# Recognition of a putative O-methyltransferase by a helical minibinder

The target was a putative O-methyltransferase (COG4122) from unclassified Bacteroidota, or possibly one domain of it.

Target sequence: MRKLTLINPEIEKYAEEHCSWSEDSIAQSVRRDTDASLNYADMLSGDQVTGLLRMLMLAKSAKQVVEVGLFTGYATNAMLSALPPDGQLTALEMNQRYLDLAVKNLQTHPRYNLLQIVPGNARETIKSLPENLDLVFLDADKEYYPQYYQEIIPRLTTGGFLVIDNVFWYGGILSEDKDRKSQAIHTLNETIRNDERVESVMLTIRDGLTVVRKLR

Starting binder sequence: SALIDLLADVDHTINILEMYKYQYQYIKKYNIDSGLTDDELSEIIAILKAILEVLYKLKDKLKAEIAAQQ

The predicted pose of the binder on its target:
């Protein structure tokens, strides 16, 4: 199945091929298992998004990192590779089928001991996250993005990041007849634009990516 | 649980069909050469909307069933 792209697919492929972070053996195994078991491999974030996550984490020297929506562990693998030895990645995921695939592949990661998986509904488990988070990657059920944002921003440290995937929802954010997810994403995009606690940039890569930085 | 897995699969199917619906709407709006007429594009979009309506009903029912088991 082919995703809608915002640019010439050949240019997009060229950009992906010229990222210095590329899929390692664990990422390739995650992709293979995601496609074989779920037929969803085209939903994986790709090298541009994971490369940017790694760069933000390294530039911030991020230690307390959260992933909301672990799925099969594709972004998790990239983020673990950027953690310092005293860091922690907390990943929220409800679906046991996804967790089983993720653990199967991630358990061989050299920094697997820094990963804490919190099973359960992320709408509830997010309320138990600690304060002073350095970076949060939001890639869970889009319908609840506004609620996740409300929980995340107060928990970010000053200068901390929230990275939000799928902020265009295949162009649905422009539709006059928005589906539930397009409406929730649009509501969040408007909330971020008006939020004086943050600064942000919306990037036209993949299905849209917003980088939010906590001010003071 | 089997209901949580089915809900996830239904939701993923909804996402794929919304993606295609928005893609066909984009093709139609900007007159992109797809080999399809404007009437054919409108018909495909209408079919996708009808399927999505049924899938949203199924999604809502599965969510209610899962909630009742908790």
């Amino acid at each position: 199945m082919r995703k809608l792209t915002l640019i010439n697919p050949e240019i997009e492929k060229y950009a992906e091929e010229h990222c210095s972070w590329s899929e390692d053996s664990i990422a390739q195994s995650v992709r293979r298992d995601t496609d074989a078991s779920l037929n969803y491999a085209d939903m994986l974030s790709g090298d541009q998004v994971t490369g940017l996550l790694r760069m933000l984490m390294l530039a911030k020297s991020a230690k307390q990192v959260v992933e909301v929506g672990l799925f099969t562990g594709y972004a998790t693998n990239a983020m673990l590779s950027a953690l310092p030895p005293d860091g922690q990645l907390t990943a929220l995921e409800m679906n046991q089928r996804y967790l089983d695939l993720a653990v199967k592949n991630l358990q061989t990661h050299p920094r697997y001991n820094l990963l804490q998986i919190v099973p359960g509904n992320a709408r509830e488990t997010i309320k138990s996250l600690p304060e002073n988070l350095d970076l949060v990657f939001l890639d869970a059920d889009k319908e609840y993005y506004p609620q996740y944002y409300q929980e995340i921003i107060p928990r970010l440290t000053t200068g901390g990041f929230l990275v939000i995937d799928n902020v265009f929802w295949y162009g649905g954010i422009l539709s006059e007849d928005k589906d539930r997810k397009s409406q929730a994403i649009h509501t969040l995009n408007e909330t971020i634009r008006n939020d004086e606690r943050v600064e942000s940039v919306m990037l036209t890569i993949r299905d849209g990516l917003t980088v939010v930085r906590k001010l003071r | 649980s089997a209901l949580i897995d089915l809900l996830a699969d239904v939701d993923h199917t909804i996402n794929i069909l919304e993606m295609y619906k928005y893609q066909y709407q984009y093709i139609k709006k900007y007159n992109i050469d797809s080999g399809l007429t404007d009437d054919e594009l409108s018909e495909i979009i209408a079919i996708l909307k009808a399927i999505l309506e049924v899938l949203y009903k199924l999604k809502d029912k599965l969510k209610a069933e899962i909630a009742a088991q908790q």

All structures here were modeled, and the changes in binding estimated from them have not been tested by experiment.

## The first helix and the surface around target Lys181 and Tyr40

The first variant carried D11W/Q23F. Binder Asp11 had formed a salt bridge with target Lys181 while lying near the like-charged Asp141, and binder Gln23 had only grazed target Arg2 and Leu4. Predicted binding was much weaker, and the starting sequence remained the working design. The binder could no longer be placed on the target with confidence. A bulky indole may fit poorly between two charged side chains, although the edit at position 23 could also have contributed.

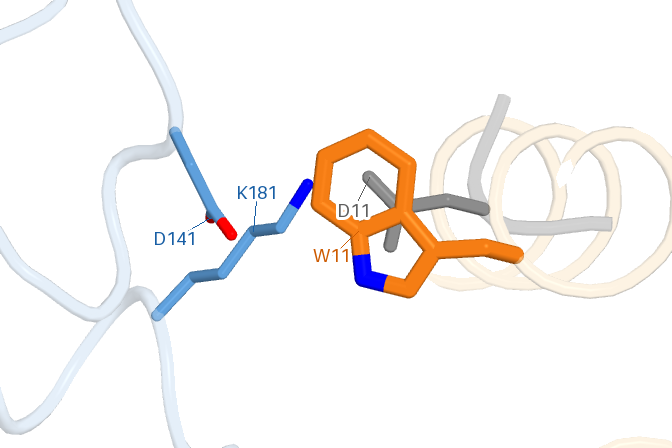
D11W beside target Asp141 and Lys181, with the old side chain in gray, the new one in orange and target residues in blue. In every panel, a dashed line is a polar contact in that particular model; a bond that most other predictions lack is treated as absent in the text.

In I4L/A8R, the edits replaced an isoleucine resting against target Met94 and an alanine lightly touching target Tyr40, Asn95, Arg97 and Tyr98. The pair was predicted to be strongly deleterious. Binder Leu4 scarcely reached Met94, Arg8 lay against Tyr98, and the second helix lost contacts with target Arg180 and Tyr144. A long side chain in alanine's small space, or altered branching at position 4, may have shifted the whole binder.

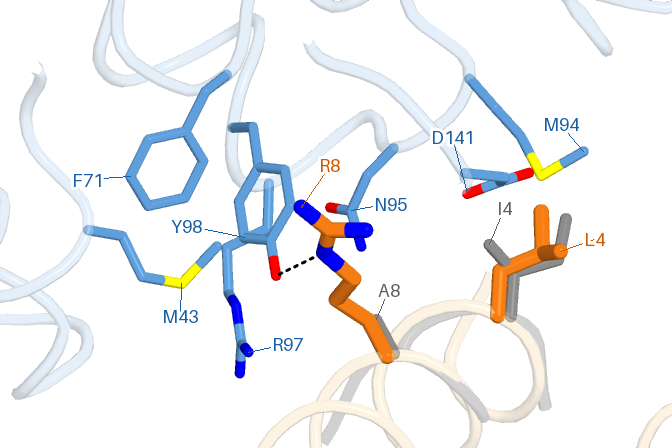
I4L and A8R among target residues including Met94, Asn95, Arg97 and Tyr98.

H12Y/Y26V changed binder His12, which sat against target Tyr40 and Met43, and binder Tyr26, which met target Leu4. Predicted binding weakened. Tyr12 kept the histidine's partners and added a hydrogen bond to target Asp42, but Val26 made no lasting contact. Binder Tyr22 also traded its hydrogen bonds with target Asp179 for one to the Gly171 backbone. These losses may have outweighed the new bonds.

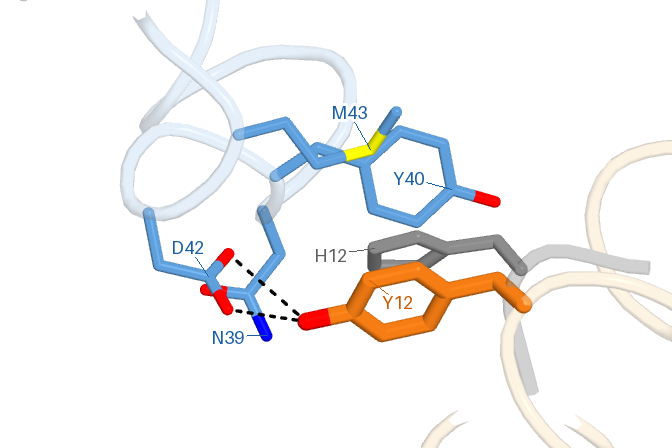
H12Y with target Asn39, Tyr40, Asp42 and Met43.

The next variant, I16N/D60M, spanned both helices. Binder Ile16 had no persistent partner, whereas Asp60 formed a salt bridge with target Arg180. The result was much weaker predicted binding. Asn16 brushed target Asp42, Met60 did not engage the target, and binder Tyr56 also lost contact with Arg180. Releasing that arginine was a plausible cause, as was asparagine's poor tendency to form helices.

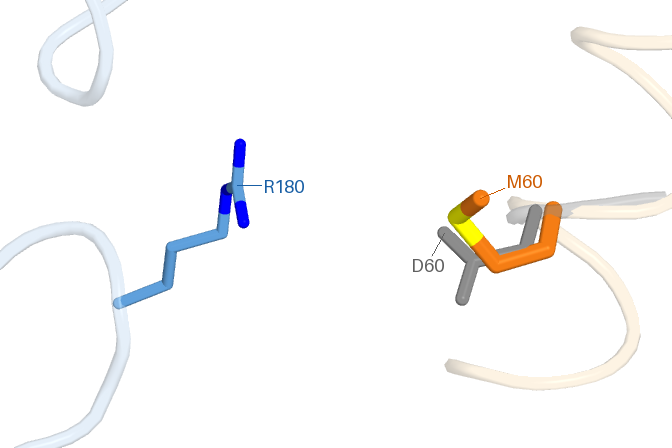
D60M and target Arg180.

H12G/Y20M removed the binder's imidazole from target Tyr40 and Met43 and replaced a tyrosine that skimmed target Met1. These edits were predicted to be highly deleterious. Neither new residue maintained contact with the target. Glycine probably left the Tyr40 and Met43 surface uncovered and loosened the helix, though its effect was not separated from that of Y20M.

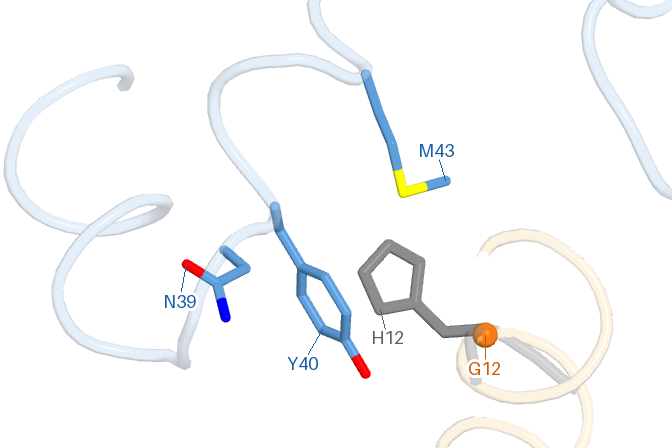
H12G near target Asn39, Tyr40 and Met43.

## The second helix and target Tyr144

The single edit K63F, still made on the starting sequence, replaced a lysine that hydrogen-bonded to target Tyr144 but lay near the positive charge of target Arg180. Predicted binding became stronger, and this variant became the working design. Phe63 settled against Tyr144. On the first helix, Ala8 now met target Tyr98, Ile14 met target Lys181, and Glu18 hydrogen-bonded to target Trp169. Aromatic contact and relief of charge repulsion likely more than repaid the lost hydrogen bond.

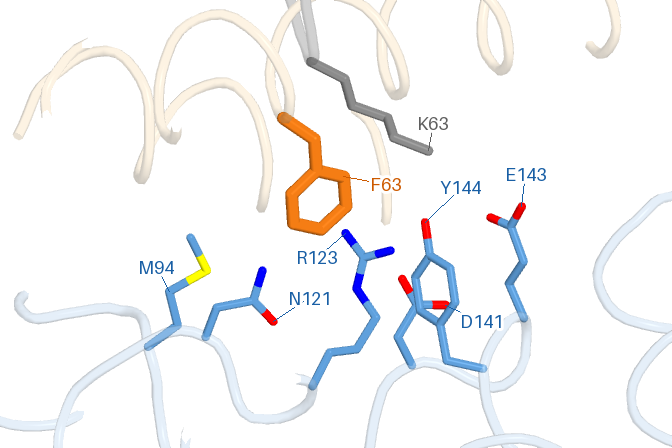
K63F with target residues including Met94, Glu143 and Tyr144.

D38N removed a charge from a second-helix position with no regular target contact. It was predicted to be neutral and was not kept. Asn38 likewise stayed clear of the target, suggesting that this charge mattered little to recognition.

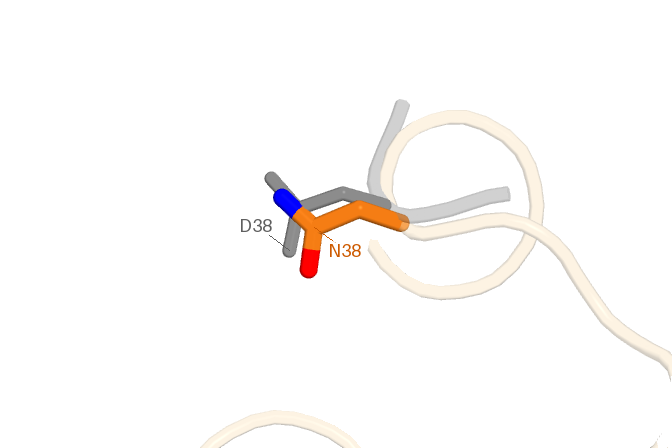
D38N, with no target residue near enough to be drawn.

## Charged partners along the first helix

D11T altered only the binder aspartate between target Lys181 and Asp141. Predicted binding was far weaker than for the working design. Thr11 made only faint contact with either residue, and binder Lys21 and Lys49 lost interactions with target Asp177. The salt bridge to Lys181 therefore seemed worth more than any repulsion from Asp141, a reading also consistent with the earlier tryptophan variant.

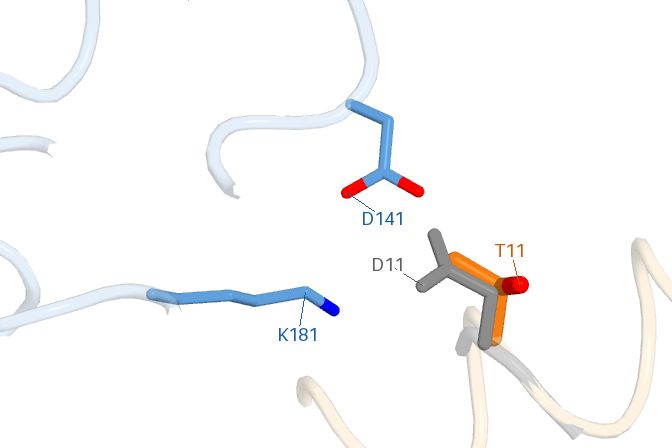
D11T beside target Asp141 and Lys181.

Binder Lys21, edited in K21F, had formed salt bridges with target Asp177 and Asp179 and a hydrogen bond to the Asp177 backbone. The edit was predicted to be deleterious. Phe21 merely brushed Asp177, and despite some gains elsewhere, the start of the helix lost contacts with target Asn95 and Tyr98. This acidic loop apparently favored a positive hydrogen-bond donor over a nonpolar ring.

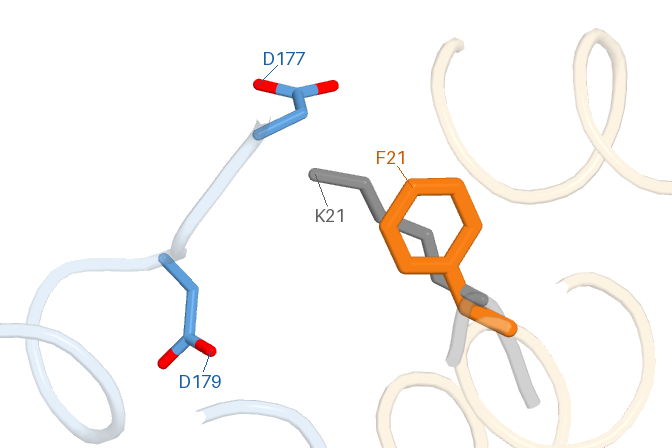
K21F with target Asp177 and Asp179.

D9V/Y24V replaced binder Asp9, which hydrogen-bonded to target Tyr40 and paired with target Arg97, and binder Tyr24, which leaned on target Met1. Predicted binding weakened sharply. Val9 hardly reached Tyr40, Val24 had no stable partner, and the losses extended to the contact between binder Phe63 and target Tyr144. Valine can make neither of the aspartate's polar interactions, a likely explanation, although two β-branched residues may also have destabilized the helix.

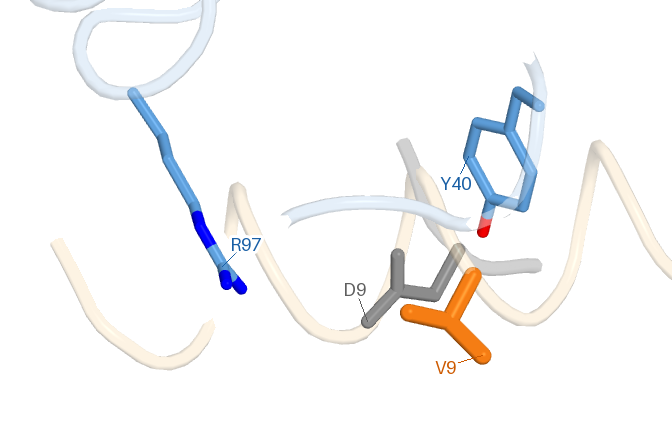
D9V with target Tyr40 and Arg97.

## Target Trp169 to Asp179, and the Tyr144 patch

In M19K/Q25E, the binder's methionine had rested on target Tyr170 and its glutamine had hydrogen-bonded to target Ser175. The combination was predicted to be beneficial, and both edits joined K63F in the working design. Lys19 and Glu25 preserved those interactions, although the glutamate lay near the like-charged target Asp177. Binder Lys21 gained close contact with target Asp179, while binder Tyr20 and Tyr24 left target Met1. These contacts did not clearly explain the gain, and neither edit could be credited alone.

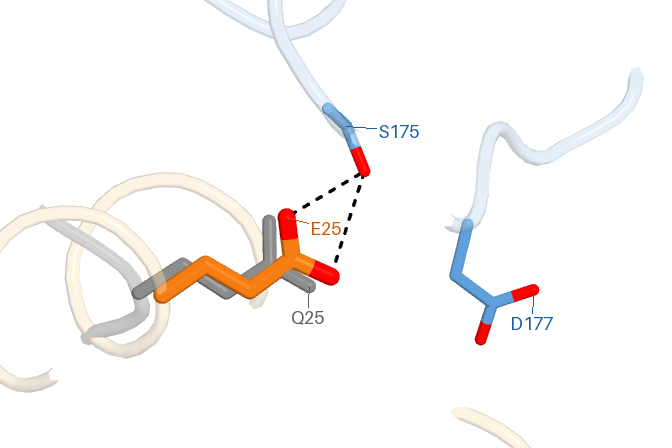
Q25E beside target Ser175 and Asp177.

L52E/F63R exchanged a leucine at the edge of target Asp179 and the phenylalanine lying against target Met94 and Tyr144. Weaker binding was predicted. Glu52 put a negative charge beside Asp179. Arg63 formed a salt bridge with target Glu143 and a hydrogen bond with Tyr144, but approached target Arg123 and Arg180, and both it and binder Leu7 lacked the former contact with Met94. Repulsion at either edited site, or reduced nonpolar contact, could have been responsible.

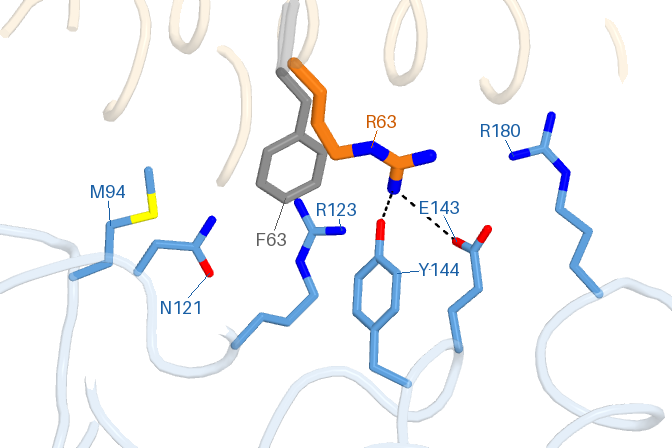
F63R among target Met94, Arg123, Glu143, Tyr144 and Arg180.

Y26F removed the hydroxyl from binder Tyr26, which by then had no consistent target contact. Predicted binding was essentially unchanged, so the tyrosine stayed. Phe26 just reached target Leu4, and the hydroxyl appeared dispensable in this setting.

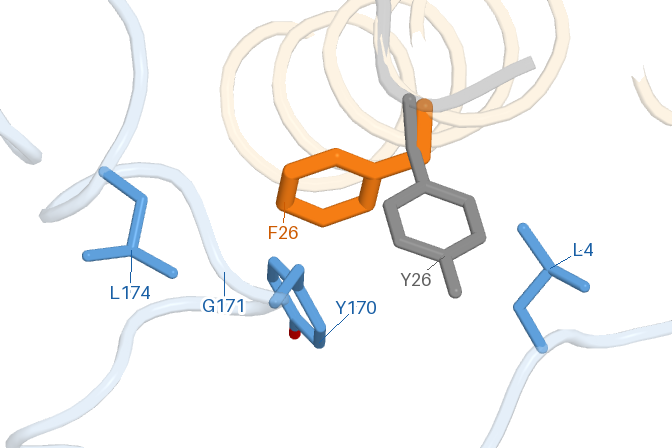
Y26F near target Leu4, Tyr170, Gly171 and Leu174.

E18A/F63R again replaced the ring contacting target Met94 and Tyr144, this time along with a glutamate that hydrogen-bonded to target Trp169 while pressing against the acidic Asp179. The variant was predicted to be neutral and was not adopted. Ala18 touched both former partners only lightly. Arg63 had the same polar partners and positive neighbors as before but also lay against Tyr144, and binder Tyr56 gained a hydrogen bond to Asp179. The two Arg63 variants may have differed because one added an acid near Asp179 and the other removed one. The arginine's own effect remained unresolved.

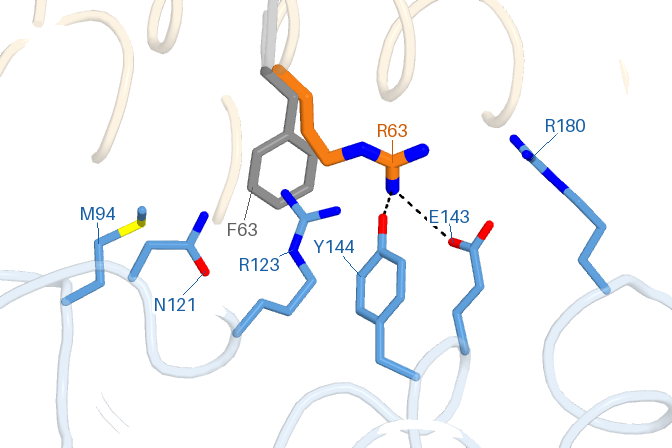
F63R with surrounding target residues, including Met94, Glu143 and Tyr144.

K19R/K21R preserved charge at two binder positions: Lys19, against target Tyr170, and Lys21, bridging target Asp177 and Asp179. Predicted binding was much weaker. Arg19 added a hydrogen bond to Tyr170 and a salt bridge to target Asp42, whereas Arg21 lost the salt bridge to Asp177. Farther away, binder Asp5, Leu7 and Ala8 lost contacts with target Asn95, Met94 and Tyr98, respectively. The larger guanidinium groups may have gained local interactions at the cost of displacing the start of the helix.

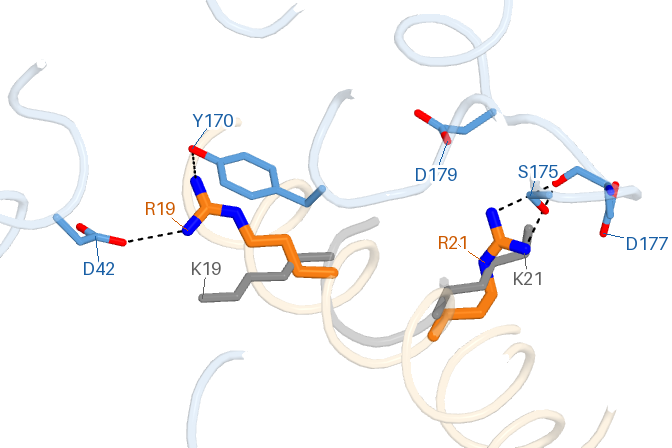
K19R and K21R with target Asp42, Tyr170, Ser175, Asp177 and Asp179.

## The binder's amino terminus and target Met94

L7P replaced a first-helix leucine nestled against target Met94. The edit was predicted to be deleterious. Pro7 made no sustained contact, binder Ile4 came away from target Met94 and Asn95, and binder Phe63 left target Tyr144. Proline lacks both leucine's reach and a backbone hydrogen-bond donor, so it probably disturbed the helix along with this nonpolar cluster.

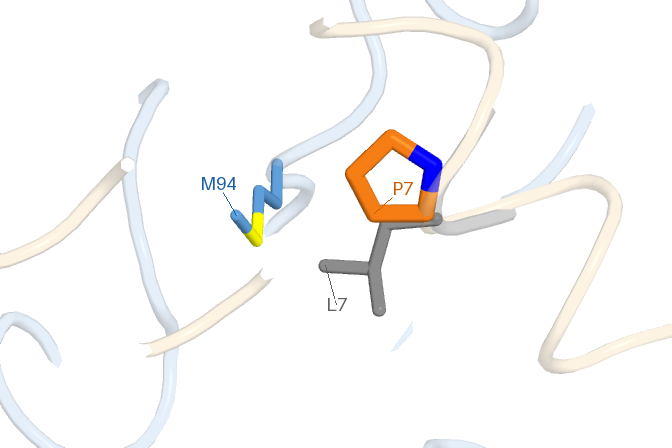
L7P and target Met94.

L6R changed the adjacent leucine, which had no enduring contact with the target. Predicted binding stayed about the same, and the working design was retained. Arg6 found no partner either, so the position probably faced away from the interface.

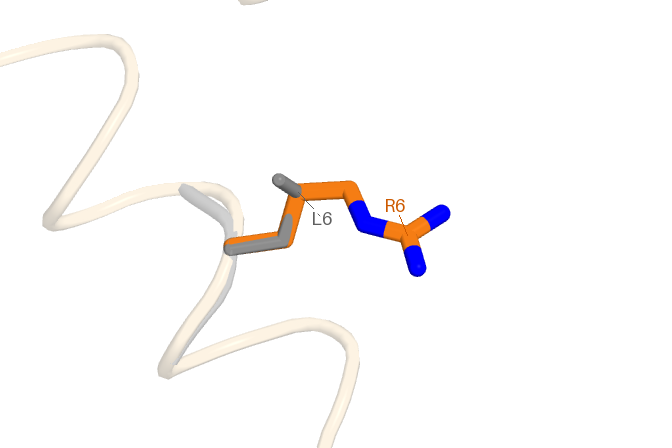
L6R, with no target residue close enough to appear.

## What the predictions favored at this interface

The best design overall carried M19K/Q25E/K63F. Its interface was modeled with confidence, and its predicted binding was stronger than that of the starting binder.

Final binder sequence: SALIDLLADVDHTINILEKYKYQYEYIKKYNIDSGLTDDELSEIIAILKAILEVLYKLKDKLFAEIAAQQ

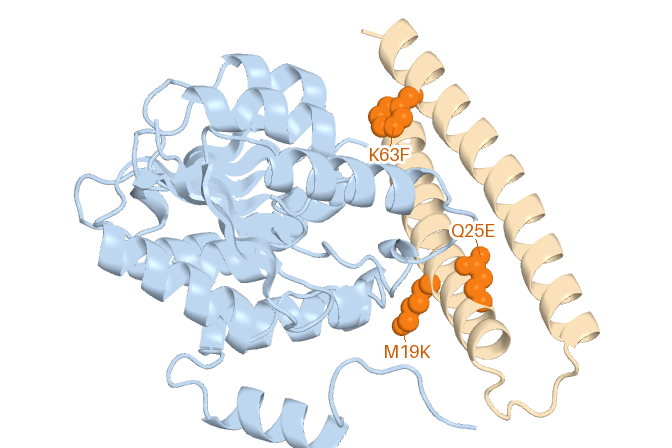
The final complex, with the target in pale blue, the binder in pale orange and side chains that differ from the start as orange spheres.

The predictions favored nonpolar binder residues around target Met94 and Tyr144, namely Ile4, Leu7, Ile66 and an aromatic ring at position 63, with a small Ala8 against target Tyr98. They also favored specific charge pairs: acids at binder positions 9, 11 and 60 facing target Arg97, Lys181 and Arg180, respectively, and lysine at 21 facing target Asp177 and Asp179. Single edits supported the choices at 7, 11, 21 and 63, while the others rested on paired edits or modeled contacts alone.

Binder His12 supplied a ring against target Tyr40 and Met43, and binder Lys19 and Glu25 were favored as a pair beside target Tyr170 and Ser175. Binder Asn15, Tyr22 and Tyr56 added hydrogen bonds along target Asp179 to Ser182 but were never edited.

The models argued against removing the charge pairs, placing proline or glycine in the contacting helix, and probably adding acid near target Asp179. Bulkier residues at binder position 8, or at 19 and 21 together, also warranted caution, because new local contacts there came with losses elsewhere in the interface.